Designing a nanobody against an HTH tetR-type domain-containing protein

Target, an HTH tetR-type domain-containing protein: MTARSSKAREIMACTRQLLTAGGYKSFSYADIAAQVDIRKASIHHHFPGKADLVKAVVEEYRAEAQAGMQAMDEQINDPLNEVKAYVDYWAHCIKEGTSPFCICAMLAAEMPTLPPDVATEVSGHFSDLSGWLARQLSKGAASGVFQLSDSAENEAKTLMASVHGAMLAARAFNNAGMFEQITYPLLHKLIKNV

Starting nanobody, numbered sequentially along the chain: EVQLLESGGGEVQPGGSLRLSCAASGFTISDSSVSWYRQAPGKQREWVSVISSSGFTFYAESVKGRFTISRDNAKNTLYLQMSSLRAEDTAVYYCAKRSWDGLFFSLYWGQGTLVTVKP

Computed backbone of the complex, before any changes:
Amino acid sequence: MTARSSKAREIMACTRQLLTAGGYKSFSYADIAAQVDIRKASIHHHFPGKADLVKAVVEEYRAEAQAGMQAMDEQINDPLNEVKAYVDYWAHCIKEGTSPFCICAMLAAEMPTLPPDVATEVSGHFSDLSGWLARQLSKGAASGVFQLSDSAENEAKTLMASVHGAMLAARAFNNAGMFEQITYPLLHKLIKNV
Amino acid sequence: EVQLLESGGGEVQPGGSLRLSCAASGFTISDSSVSWYRQAPGKQREWVSVISSSGFTFYAESVKGRFTISRDNAKNTLYLQMSSLRAEDTAVYYCAKRSWDGLFFSLYWGQGTLVTVKP
Repeated sequence: MTARSSKAREIMACTRQLLTAGGYKSFSYADIAAQVDIRKASIHHHFPGKADLVKAVVEEYRAEAQAGMQAMDEQINDPLNEVKAYVDYWAHCIKEGTSPFCICAMLAAEMPTLPPDVATEVSGHFSDLSGWLARQLSKGAASGVFQLSDSAENEAKTLMASVHGAMLAARAFNNAGMFEQITYPLLHKLIKNV
Repeated sequence: EVQLLESGGGEVQPGGSLRLSCAASGFTISDSSVSWYRQAPGKQREWVSVISSSGFTFYAESVKGRFTISRDNAKNTLYLQMSSLRAEDTAVYYCAKRSWDGLFFSLYWGQGTLVTVKP
């Protein structure tokens, strides 16, 4: 990611919040202009179209996610604790209300109508994440920590889907604690001889 | 401001014991995942142990059964009780707090305390 101006970063931060709350179709440049207290023309100077803006936000999100996964690999380097750290991140964000939903999951629900460049970045994020999860599950299975019923790739997709479904459930029931109530037993079942 | 201050390092004989402390300020230790890392001379920093906000503990295989992580919520302090120490345990030990600022994972670090296991 290249460096961006302070104003461009404010626009992107606002957009990330709007995506978390309601997805791609839930806002316009007028909504961003009002929230950031700038003119729409200023937004257009940084991002000519909504697709350009949302693509940039998703690209930044992917880069941040990959940095987080790399940091876990370097600083934890243990498959069980890395998977737990991933789940704990969302548990924290949902409990605190700071980032209570994955923007790529919000966007994926709108996939049939997304601009192609945005759709590509959303799909790329899920590929990145499921690939990382599969590597952790494969390492843990090889070391005897995890008991897998299917390939590491399929189990990773199942786990990823369950985490996103759990954050959907927490939102639908207006119950932040539900995320942990769903996801922690799933992690427990992954552990060999439980 | 988040601050982590390690203490309790020193020299010890092989097979000996040592207790490290990490005084935390700027956050409540029981509300966060807190951990110990170590860095031997010329090596990469490695994870040693973690205690979750829920109180669950986890250990690197190399220290399992010899080290115990704990916390004292009244003193806002993290501990690492080290027993059956070996030469390969010689390192600077760091306390770390889980930061929620980075997507998925990031850490705040302490300054470190040196543990030397002498023959």

Nothing here was measured in an experiment; all structures and binding effects are computed predictions.

1. Is binding impaired by R98L/F104L? In the binder's CDR3 loop, Arg98 hydrogen-bonds to the backbone of target Ala85, while Phe104 nestles among target Ala65, Met69, Tyr86, Tyr89, Trp90 and Leu129. Prediction: Yes, severely, compared with the starting design. No reliable bound arrangement emerges. Leucine cannot donate arginine's side-chain hydrogen bond and would fill less of the hydrophobic pocket than phenylalanine, so either change could be responsible.

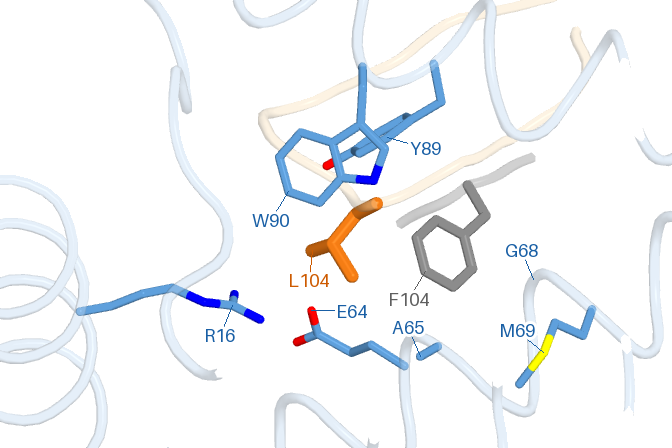
F104L overlaid on the earlier pose, with the old side chain gray, the new one orange, and target residues including Met69, Tyr89 and Trp90 blue. Only one of the repeated predictions is pictured each time, with dashes for its possible hydrogen bonds; a bond that most other predictions lack is treated as absent in the text.

2. Does binding go down after W100L/L103I? In the starting CDR3, Trp100 rests against target Tyr89 and His92, and Leu103 against target Tyr61, Glu64, Ala65 and Tyr89. Prediction: Yes, it goes down sharply. The binder's placement becomes uncertain. Both replacements are still hydrophobic, which suggests that size or shape matters at one or both positions.

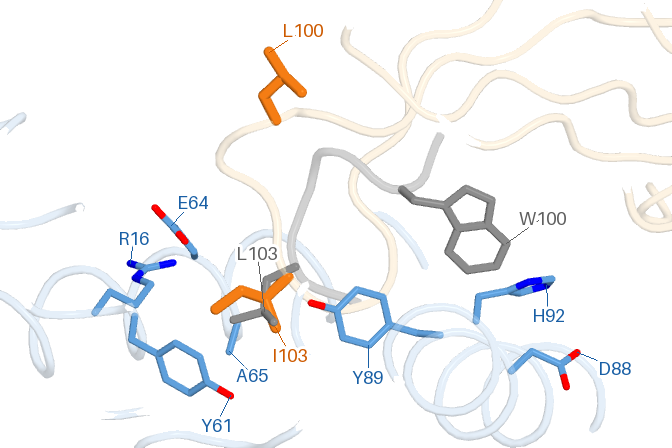
W100L/L103I beside target Tyr61, Glu64, Tyr89 and His92.

3. Is L103Q/L107Y a gain or a loss for binding? Binder Leu103 occupies the patch around target Tyr61 and Tyr89, and Leu107, later in CDR3, leans on target Gln75. Prediction: Seemingly a large loss. There is no dependable model of the complex. Glutamine may be too polar for the aromatic patch, or tyrosine too bulky for its position.

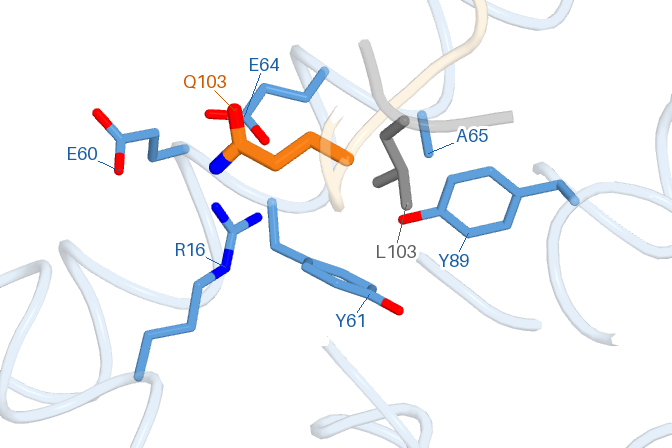
L103Q overlaid on the earlier pose, near target Tyr61, Glu64, Ala65 and Tyr89.

4. Does F105L/L107D leave binding unchanged? The binder's CDR3 Phe105 covers target Ala71, Met72, Gln75 and Ile76, sharing Gln75 with binder Leu107. Prediction: No, binding falls steeply. The nanobody finds no clear position on the target. A smaller side chain at 105 and a charged one at 107 would plausibly leave this end of the target helix poorly covered.

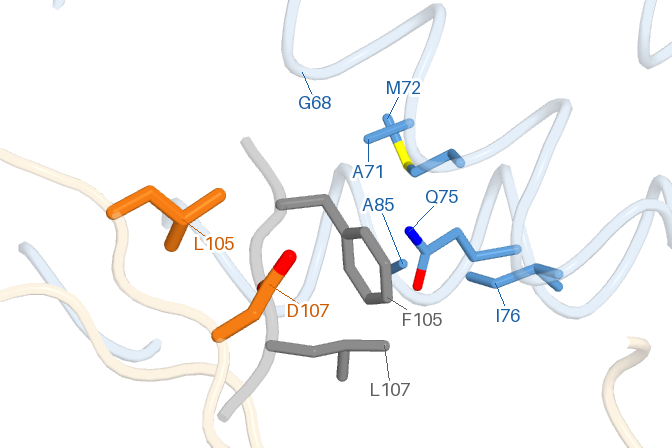
F105L/L107D overlaid on the earlier pose, by target Ala71, Met72, Gln75 and Ile76.

5. Is S54A/R98E harmful or helpful? Ser54, in the binder's CDR2, has no stable contact, while binder Arg98 bonds to the backbone of target Ala85. Prediction: Very helpful, apparently, and this becomes the best design so far, with both changes carried forward. Ala54 touches target Glu180, and Glu98 forms a salt bridge with target Lys84, despite lying against the target's negatively charged Asp88. The nanobody also shifts: its Ser33 hydrogen-bonds to target Asp88, its framework Tyr37 leaves target Gln75 to hydrogen-bond with Asn81, and its Trp47 meets target Leu80. Binder Phe104 gives up target Ala65 and Met69. Charge pairing with Lys84 may favor the new arrangement, but the effects of the two changes cannot be separated.

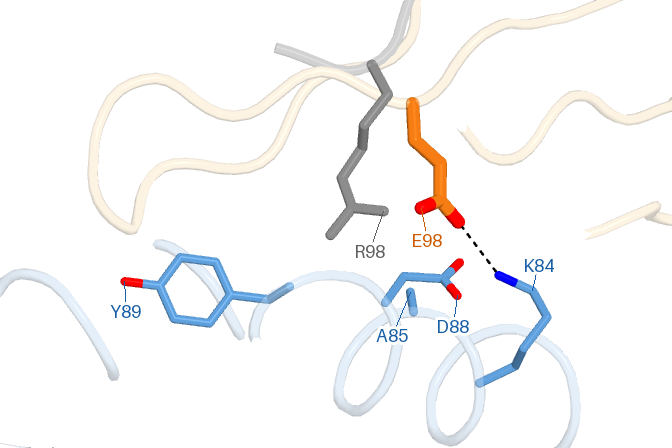
R98E among target Lys84, Ala85, Asp88 and Tyr89.

6. Is binding impaired by adding S30Q/A54K? Ser30, in the binder's CDR1, has no lasting partner, and binder Ala54 sits against target Glu180. Prediction: Yes, badly impaired. The complex cannot be modelled with confidence. Lysine near a glutamate looks attractive on charge alone, but there may be too little room for it; Gln30 could also contribute.

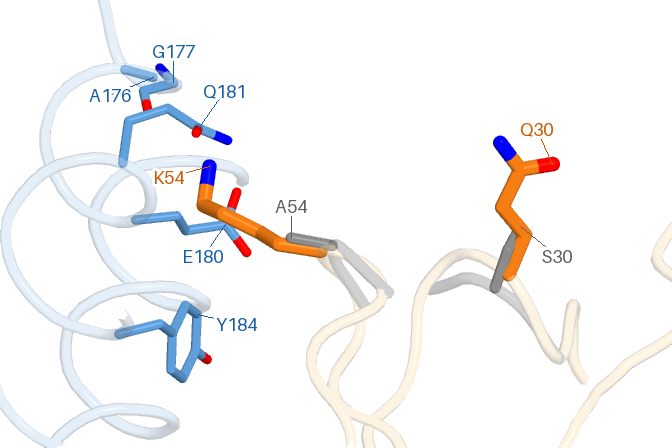
S30Q/A54K overlaid on the earlier pose, with target Glu180, Gln181 and Tyr184.

7. After S53Q/W100L, does binding drop? In the best design so far, CDR2 Ser53 hydrogen-bonds to target Glu180, and Trp100 lies against target Met72 and Tyr89. Prediction: Yes, it drops a long way. No trustworthy contacts can be assigned. Glutamine may be too long to reproduce serine's bond, and leucine lacks the broad ring surface of tryptophan.

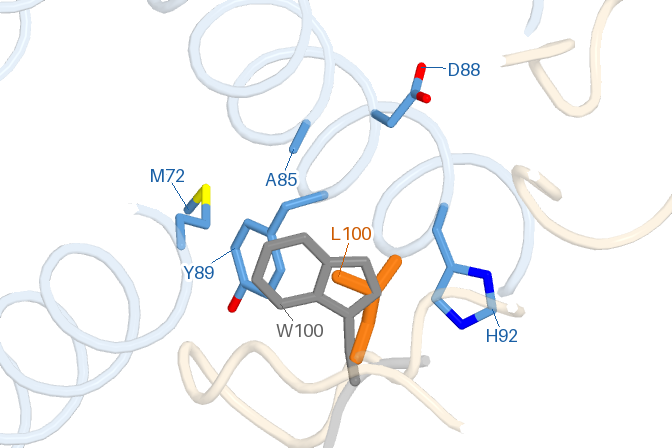
W100L near target Met72, Tyr89 and His92.

8. Would S52T/F56Y be a gain or a loss? In the binder's CDR2, Ser52 touches target Tyr184, and Phe56 lies along target Tyr184, Pro185 and His188. Prediction: Seemingly a gain, and both changes join the best design so far. Thr52 keeps the Tyr184 contact and also reaches target Lys84, while Tyr56 retains the partners of the old ring. Threonine's extra methyl group may fill a small gap, although the tyrosine hydroxyl could matter too.

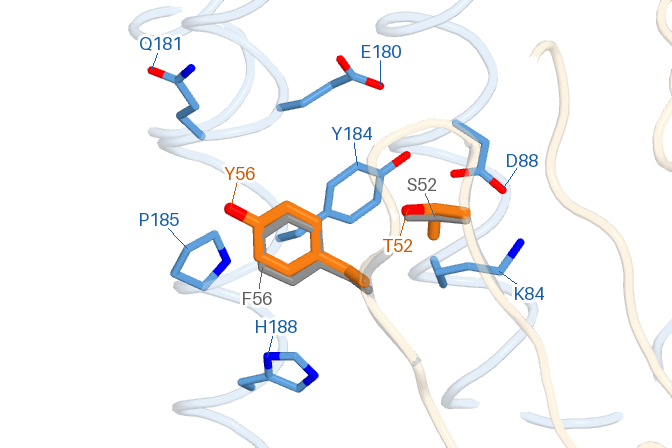
S52T/F56Y with target Lys84, Tyr184, Pro185 and His188.

9. Does binding stay the same with F105V/S106H? Binder Phe105 spans target Ala71, Met72, Gln75 and Ile76, and its backbone hydrogen-bonds to Gln75, which binder Ser106 only grazes. Prediction: No, binding goes down greatly. Val105 keeps only Met72, and His106 still just brushes Gln75. Farther away, binder Ala54, Thr57 and Leu103 lose their contacts with target Glu180, His188 and Tyr61, respectively. Valine seems too short to replace the ring, whose removal may loosen the wider interface.

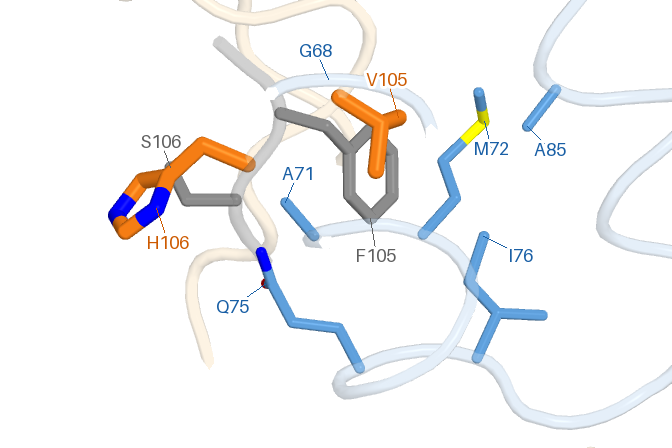
F105V/S106H facing target Ala71, Met72, Gln75 and Ile76.

10. Does W100V/L103S harm or help? Binder Trp100 now contacts target Tyr89 and His92, while Leu103 fits against target Tyr61, Glu64, Ala65 and Tyr89. Prediction: Very harmful, apparently. The model gives no convincing bound position. Shrinking both side chains, and making one polar, probably removes much of the hydrophobic packing around Tyr89.

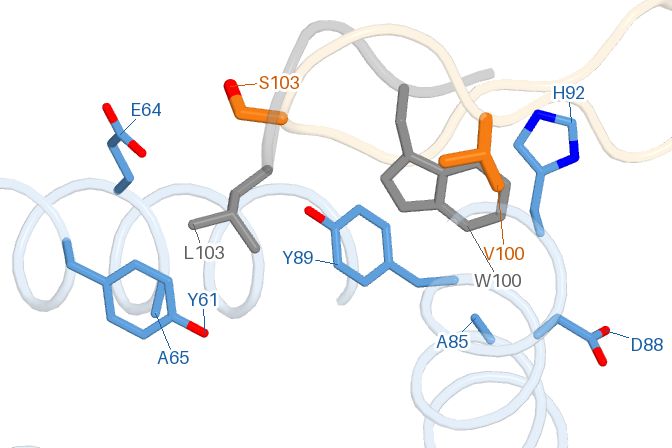
W100V/L103S alongside target Tyr61, Ala65, Tyr89 and His92.

11. Does V50W/S53H impair binding? In the binder's CDR2, Val50 touches target Lys84, and Ser53 hydrogen-bonds to target Lys95 and Glu180. Prediction: Yes, greatly. Trp50 reaches target Leu187 as well as Lys84; His53 touches both former partners but bonds only to Glu180. Binder Asp31 gains a salt bridge to target Lys95, and binder Ser33 a hydrogen bond to target Lys84. However, binder Trp47, Thr52 and Phe58 part from target Asp78, Lys84 and Leu80, respectively. The added bulk may disturb neighboring packing that is worth more than the new bonds.

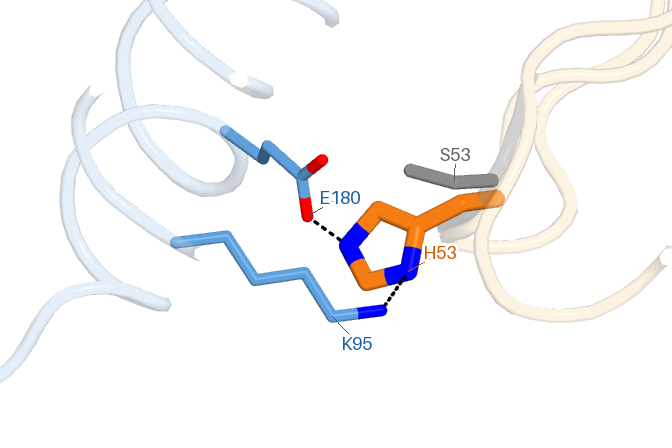
S53H with target Lys95 and Glu180.

12. Does binding decline with A54H/W100E? Binder Ala54 adjoins target Glu180, and binder Trp100 presses on target Tyr89 and His92. Prediction: Yes, it declines drastically. How the proteins would meet is left unresolved. Histidine may crowd position 54, while glutamate would replace an aromatic surface with negative charge near target Asp88.

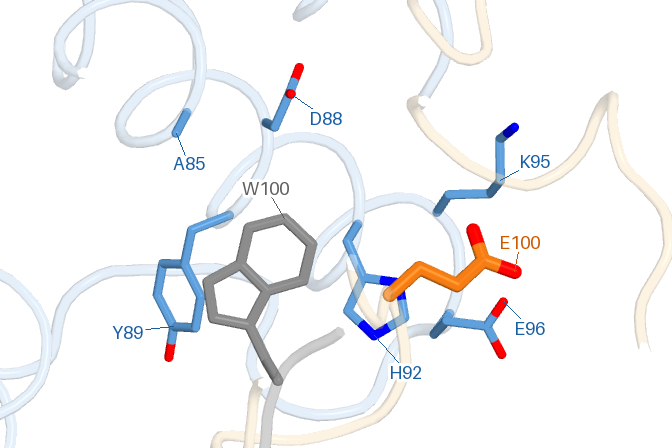
W100E overlaid on the earlier pose, among target Asp88, Tyr89, His92 and Lys95.

13. Does S30P/S33G bring a gain or a loss? In the binder's CDR1, Ser30 makes no consistent contact, whereas Ser33 hydrogen-bonds to target Asp88. Prediction: Seemingly a heavy loss. Pro30 only skims target Lys95, and Gly33 has no stable partner. The missing hydroxyl at 33 is a likely cause, though rigid proline and flexible glycine could each reshape the loop.

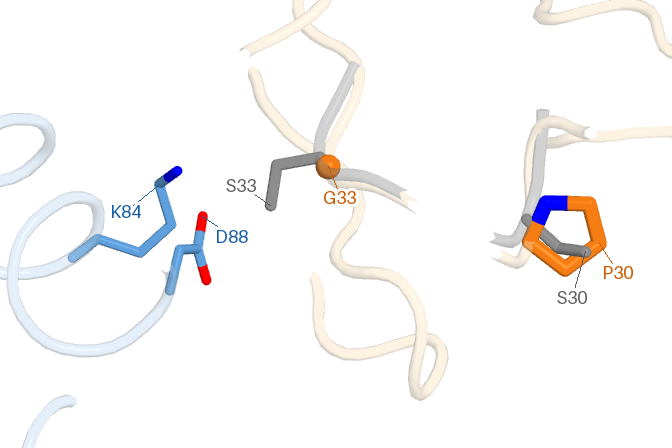
S30P/S33G with target Lys84 and Asp88.

14. Is binding unchanged by Y56L/T57L? In the binder's CDR2, Tyr56 covers target Tyr184, Pro185 and His188, and the Thr57 backbone hydrogen-bonds to that histidine. Prediction: No, binding goes down. Leu56 retains only Tyr184, and Leu57 makes no lasting contact. A flat ring probably spans this helix surface better. Since leucine has the same backbone as threonine, the lost bond suggests a local shift.

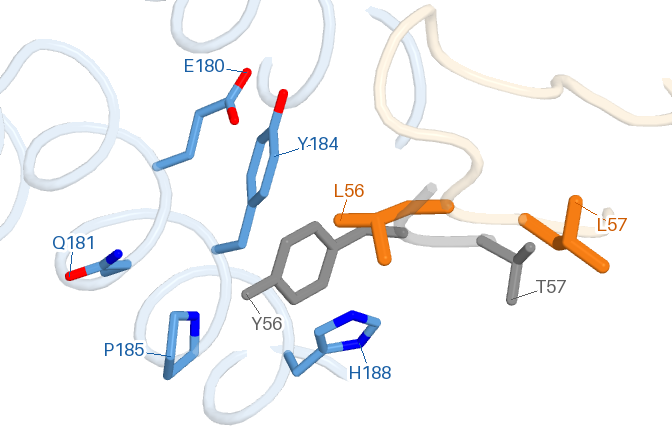
Y56L/T57L next to target Tyr184, Pro185 and His188.

15. Is E98K/W100I harmful or helpful? Binder Glu98 pairs with target Lys84 beside Asp88, and binder Trp100 meets target Tyr89 and His92. Prediction: Strongly harmful, apparently. The nanobody cannot be placed reliably. Lysine might suit Asp88, but it would forfeit the salt bridge and could repel Lys84. Losing the tryptophan ring is also a plausible cause.

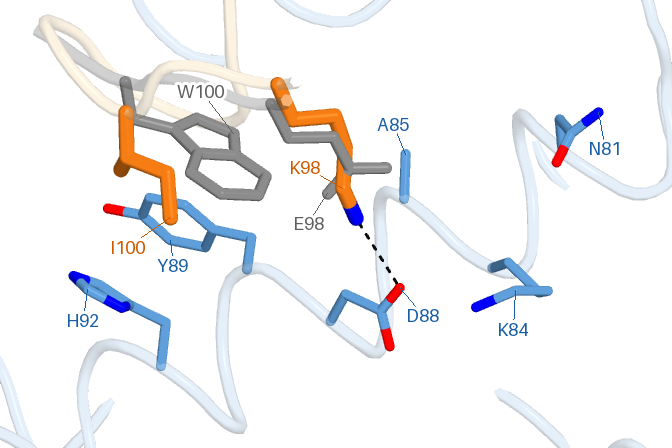
E98K/W100I near target Lys84, Asp88, Tyr89 and His92.

16. Is binding weakened by F105N/S106Q? Binder Phe105 sits on target Ala71, Met72, Gln75 and Ile76, with a backbone bond to Gln75, which binder Ser106 lightly touches. Prediction: Yes, much weakened. Asn105 instead contacts target Ala85 and Tyr89, hydrogen-bonding to the Ala85 backbone, and Gln106 brushes target Ala71 and Gln75. Binder Phe104 picks up target Ala65, Gly68 and Met72, but binder Thr52, Ser53 and Ala54 lose target Lys84, Lys95 and Glu180, respectively. CDR3 seems to resettle without the Phe105 ring, at the expense of CDR2.

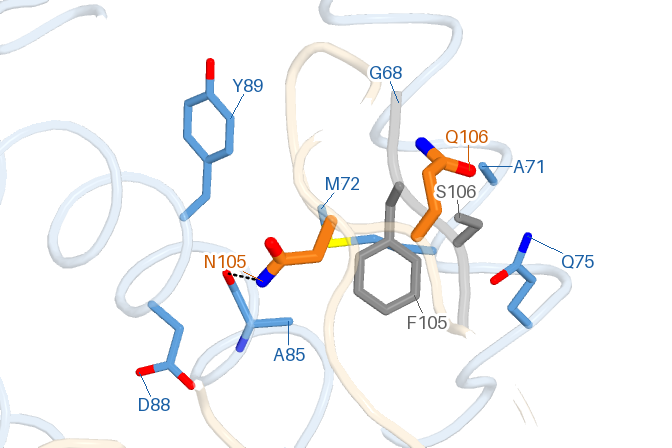
F105N/S106Q amid target Ala71, Met72, Gln75, Ala85 and Tyr89.

The best design overall is design 8, which carries S52T/S54A/F56Y/R98E and is predicted to bind far better than the start: EVQLLESGGGEVQPGGSLRLSCAASGFTISDSSVSWYRQAPGKQREWVSVITSAGYTFYAESVKGRFTISRDNAKNTLYLQMSSLRAEDTAVYYCAKESWDGLFFSLYWGQGTLVTVKP

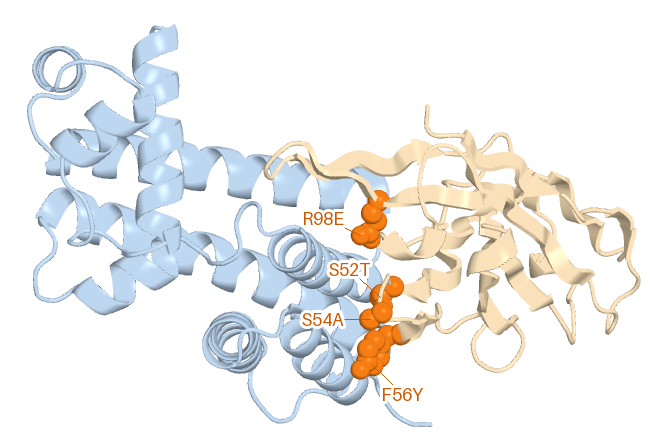
The final complex, with the target pale blue, the binder pale orange and the S52T/S54A/F56Y/R98E side chains as orange spheres.

The predictions favor a binder with large hydrophobic side chains in CDR3: Trp100 against target Tyr89 and His92, Leu103 by target Tyr61 and Tyr89, and Phe105 across target Ala71, Met72, Gln75 and Ile76. In the confidently modelled final complex, binder Phe104 extends this patch to target Ala67, and binder Leu107 holds target Gln75. Polar partners are favored nearby, with an acidic residue at binder position 98 for target Lys84, a hydroxyl at 33 for target Asp88, and framework Tyr37 for target Asn81.

In CDR2, the predictions favor compact residues (Val50, Thr52, Ser53 and Ala54) facing target Lys84, Lys95 and Glu180. Aromatic rings flank them, with binder Trp47, Tyr56 and Phe58 covering the surface from target Leu80 to Tyr184 and His188. The changes to avoid are shrinking the CDR3 hydrophobic residues or making them polar, enlarging positions 50, 53 and 54, placing lysine at 98, and removing the hydroxyl at 33 or the ring at 56. Every change was tried with a partner, so these preferences for single positions remain inferences.